# Recognizing an HNH homing endonuclease with a helical minibinder

A surface that mixes oily side chains with exposed backbone poses a double problem: a binder must cover the former while replacing the hydrogen bonds that the latter makes with water. The target here, an HNH homing endonuclease from Ackermannviridae, offers such a surface to a 94-residue minibinder with two contacting helices. All structures and binding effects described here are computed predictions, not measurements.

Target sequence: MIGHNKFILLWVVVMEEIWKELYLDKIGIHVFVSNYGKIKKPELTIRRKNQFGEYEQKLPERYLVGVDNGTGYLQIKVEYKGKYFRKYLHWFVWVAFNGLVPEGFEIDHVDENKYNCVLWNLQLLSKEANMKKMLKSNPHVLDNLKKQKVL

Starting binder: SKSSQRRELRKQLRQTEEMVRQYEQQIESQPDVVDALSRRYRRRRRSDDDDDSDSGSSEAEESRERAIYNLEQRKAQLRLLRRLVEIMKEELAQ

Each mutant is made from the running best and compared with it. Changed residues always belong to the binder, and their contact partners to the target.

## The periphery and the aromatic contacts

E61Q alters a helix 2 glutamate that has no lasting contact with the target. When introduced into this binder, it improves predicted binding and is carried forward. Q61 makes no stable contact either, and the binder's R74 leaves target W94. Removing a negative charge may help indirectly, but the contacts do not explain the gain.

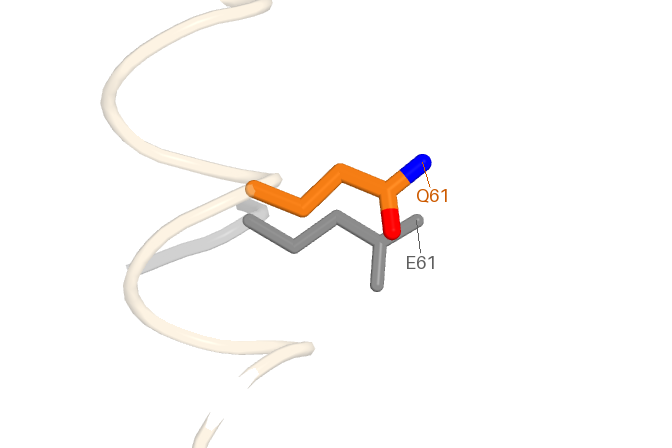
Close-up of E61Q, with the old side chain gray and the new one orange; target residues, blue in these views, are too distant to be drawn here. Throughout, dashed lines are the polar contacts of just the one model drawn; only those that persist from model to model count as bonds in the text.

V33S replaces a helix 1 valine resting against F105 and L124, while M88Y replaces a helix 2 methionine touching F7. The variant's modelled grip on the target loosens sharply, and no reliable bound arrangement emerges. Serine may cover the hydrophobic patch poorly, or tyrosine may crowd its neighbours.

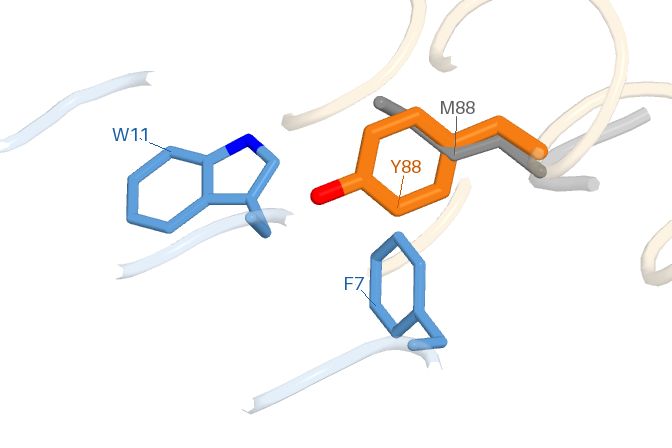
M88Y, overlaid on the earlier design's pose, with target F7 and W11.

M19I changes a helix 1 residue lying against M15 and W120, and M88W changes the same F7 contact at position 88. The binder carrying both greatly underperforms the running best in predicted binding and cannot be placed with certainty. Either change could be responsible, since both exchange a flexible methionine for a stiffer shape.

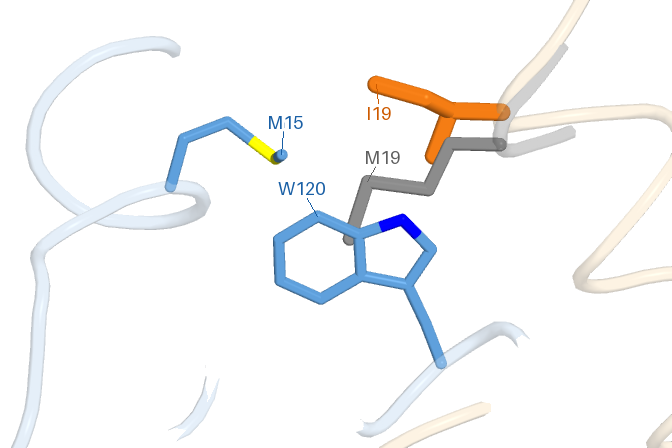
M19I with target M15 and W120.

## The strand edge and the F7 patch

Q30W replaces a helix 1 glutamine that hydrogen-bonds to Q123 and the L124 backbone, and I87T a helix 2 isoleucine against F7. With this pair, predicted binding moves steeply downward. W30 lies against W94 and N98 instead, T87 still meets F7, and the binder's Q26 and L37 lose V110 and F105, respectively. The forfeited hydrogen bonds are a plausible cost, though threonine's polarity may contribute.

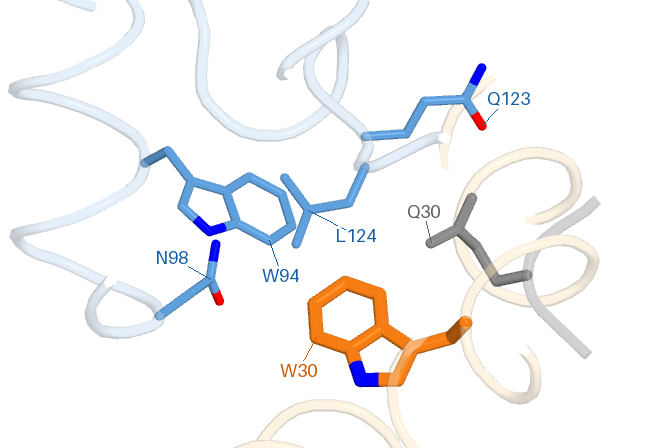
Q30W with target W94, N98, Q123 and L124.

A36I enlarges a helix 1 alanine touching F105, and I87L reshapes the side chain beside F7. Together they improve computed binding, and both are kept. Each retains its aromatic partner, and the binder's R83 now reaches L10. A closer hydrophobic fit is a likely reason, although neither change can be credited alone.

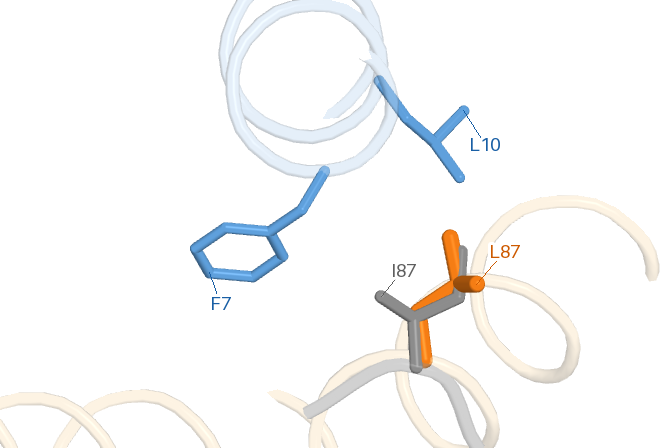
I87L with target F7 and L10.

## The polar centre and the target's N-terminal helix

Q22N shortens a helix 1 glutamine that touches V110 and N121 and hydrogen-bonds to W120 and N121. The predicted grip neither tightens nor loosens appreciably, so Q22 stays. N22 keeps V110 and the bond to N121 but loses the bond to W120, which suggests that this bond is dispensable.

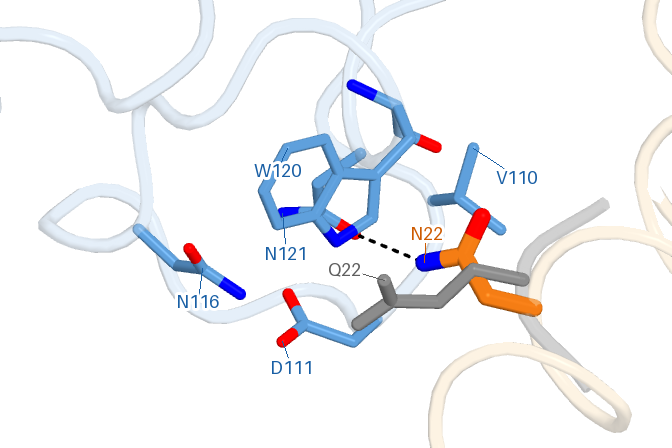
Q22N with target V110, W120 and N121.

L80Y and L84I alter helix 2, where L80 meets V14 and L84 nestles among F7, L10 and W11. This mutant falls far short of the running best in modelled binding. Y80 finds no lasting partner, and I84 retains only L10. Both substitutions appear to fit this nonpolar face less well than leucine.

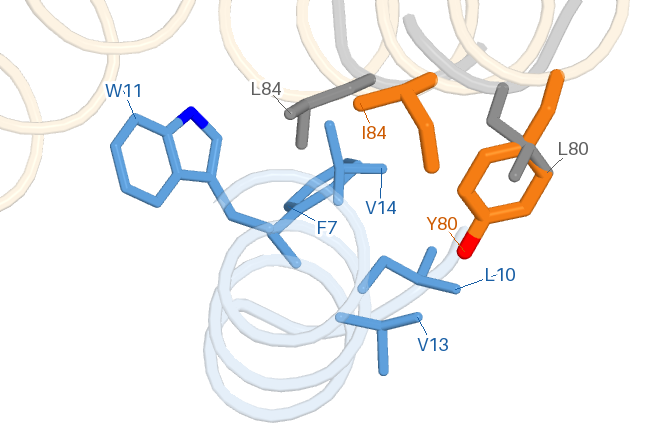
L84I and L80Y with target F7, L10, W11 and V14.

T16D places an acid at a helix 1 position that grazes W11, and Q30A removes the amide bonded to Q123 and the L124 backbone. Predicted binding heads sharply downward, leaving no dependable model of the complex. Alanine cannot supply those bonds, echoing Q30W, but a charge beside W11 could also be costly.

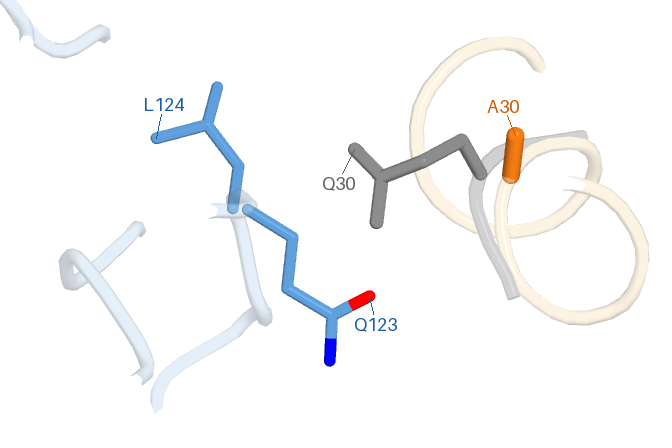
Q30A, overlaid on the earlier design's pose, with target Q123 and L124.

L84T changes only the leucine among F7, L10 and W11. Introduced into this binder, it impairs predicted binding. T84 keeps L10 and W11 but loses F7, while the binder's T16 gains a hydrogen bond to W11. Isoleucine also loses F7 here, suggesting that side chains branched close to the backbone lack leucine's reach.

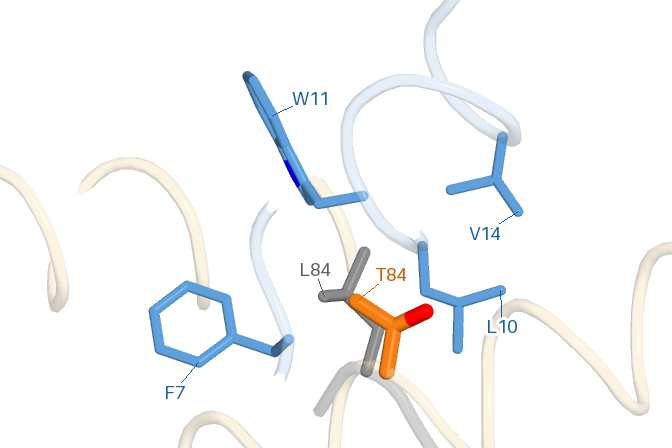
L84T with target F7, L10, W11 and V14.

## Around target V110 and W120

Q26K replaces a helix 1 glutamine that lies against V110 and Q123 and hydrogen-bonds to the W120 backbone. The computed grip loosens drastically, and the binder's placement becomes uncertain. This single change suggests that the site suits a neutral amide, which both donates and accepts hydrogen bonds, better than a charge that is costly to strip of water.

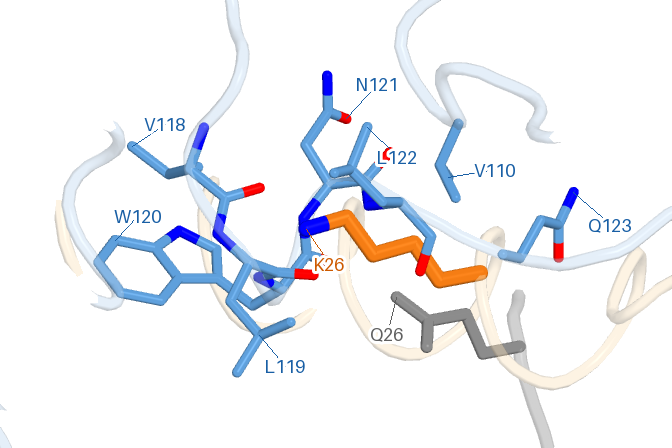
Q26K, overlaid on the earlier design's pose, with target V110, W120 and Q123.

E18K reverses a helix 1 charge near the similarly negative D111, while L81D replaces a helix 2 leucine touching V14. The mutant badly underperforms the running best in predicted binding, with no trustworthy bound structure. Lysine should relieve the repulsion, so aspartate against a hydrophobic surface is the likelier cause, though the effects are not separated.

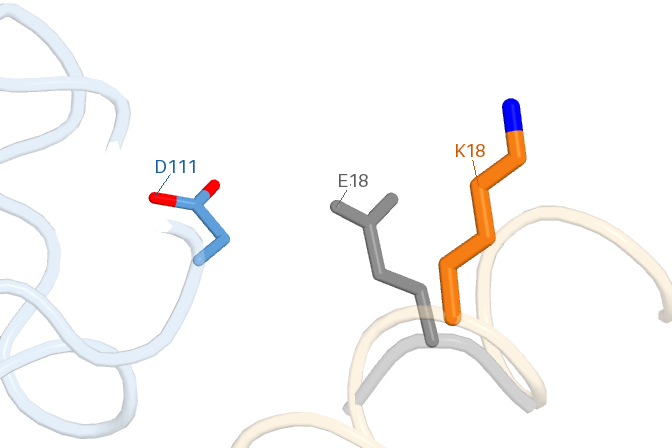
E18K, overlaid on the earlier design's pose, with target D111.

M19R replaces the methionine against M15 and W120, and Q26R the glutamine bonded to the W120 backbone. The predicted direction for binding is steeply downward, and no convincing complex results. This agrees with Q26K in disfavouring positive charge at position 26, although arginine at 19 could be harmful too.

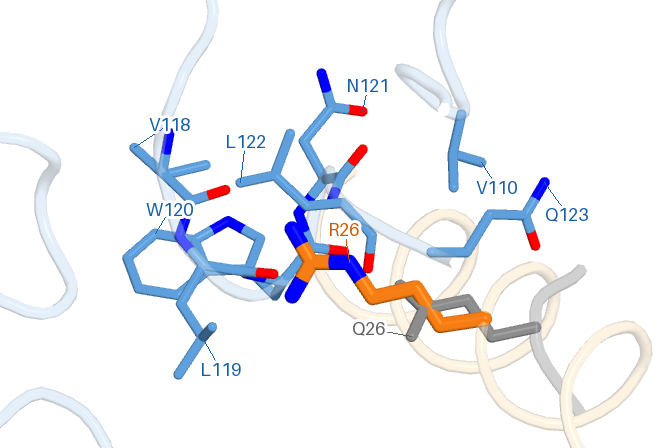
Q26R, overlaid on the earlier design's pose, with target V110, W120 and Q123.

Q25F puts a ring in place of a helix 1 glutamine touching V110. It has essentially no effect on modelled binding and is not kept. F25 contacts both V110 and Q123, while the binder's R83 loses L10. The position seems to tolerate bulk without rewarding it.

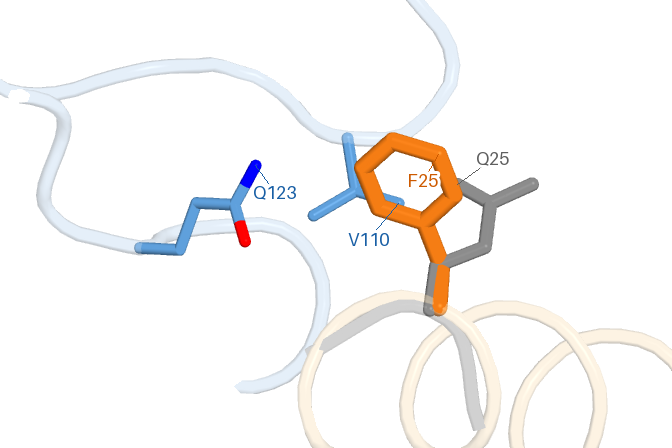
Q25F with target V110 and Q123.

## The W11, M15 and V14 surface

In helix 1, Q12Y replaces a glutamine against W11, and S29L a serine hydrogen-bonded to Q123. The predicted grip loosens greatly. Y12 touches I8 and W11, and L29 meets L125, but the bond to Q123 disappears and the binder's R66, L81 and R83 lose contacts. The added bulk may displace helix 2.

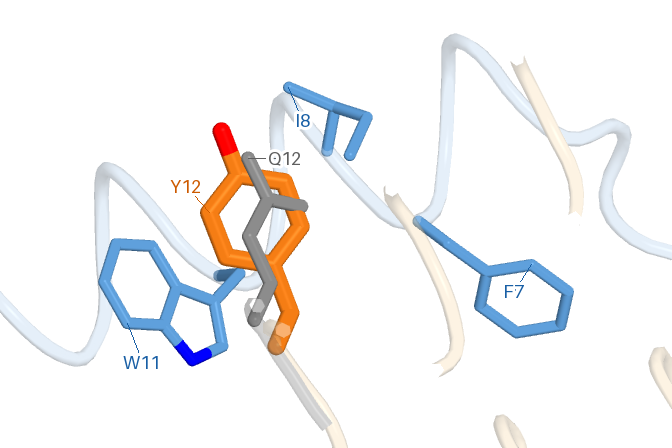
Q12Y with target F7, I8 and W11.

M19F alters the contact with M15 and W120, and Q25M the contact with V110. This binder underperforms the running best in computed binding. Both new residues keep those partners, but the binder's Q22 loses its hydrogen bond to N121. Since position 25 tolerates phenylalanine, the ring at 19 is the more likely, though unproven, cause.

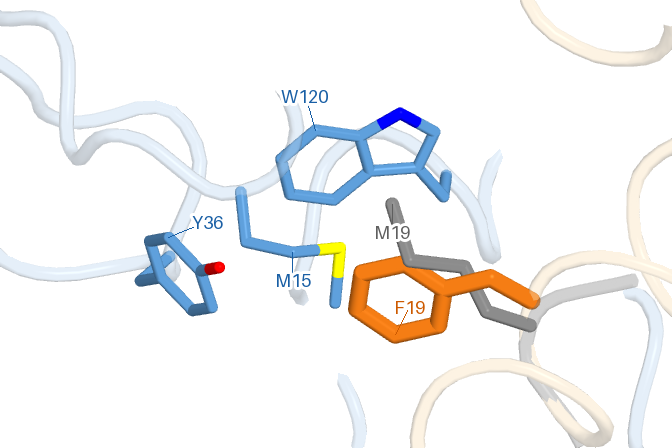
M19F with target M15, Y36 and W120.

L81I reshapes the leucine against V14, and M88G removes a side chain that now only brushes W11. Predicted binding moves upward, and both changes are kept. I81 merely skims V14 and G88 skims F7, but the binder's Q12 gains F7 and its E91 hydrogen-bonds to the H4 backbone. Trimming may let the helices settle closer, though neither change is tested alone.

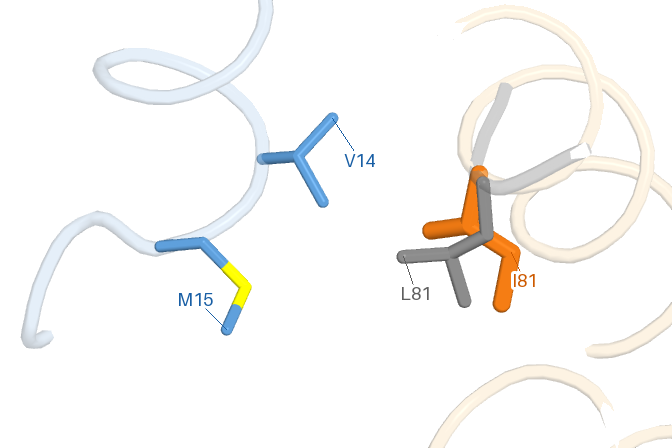
L81I with target V14 and M15.

## What the site asks of a binder

The best design overall carries A36I, E61Q, L81I, I87L and M88G. It is predicted to bind far better than the start, with a confidently modelled interface.

Final binder: SKSSQRRELRKQLRQTEEMVRQYEQQIESQPDVVDILSRRYRRRRRSDDDDDSDSGSSEAQESRERAIYNLEQRKAQLRLIRRLVELGKEELAQ

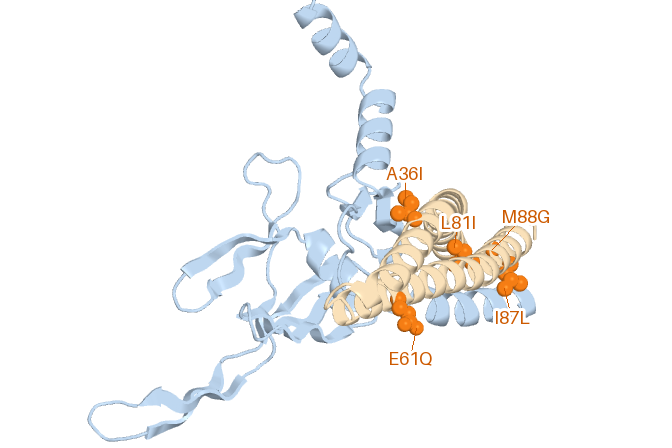
The final complex, with the target pale blue, the binder pale orange and side chains that differ from the start as orange spheres.

The predictions favor hydrophobic patches flanking a neutral polar centre. Binder L84 and L87 cover the target's N-terminal helix around F7, M19 lies against M15 and W120, and V33, I36 and L37 cover F105. Between these patches, binder Q26, S29 and Q30 hydrogen-bond to the W120 backbone, Q123 and the L124 backbone. Position 22 accepts either amide, and position 25 tolerates a ring.

The clearest things to avoid are lysine at 26 and threonine at 84. Evidence from paired changes also argues against replacing M19 or Q30, putting an acid at 81, or placing an aromatic ring at 88. Throughout, the predictions favor close fit and preserved central hydrogen bonds over added bulk.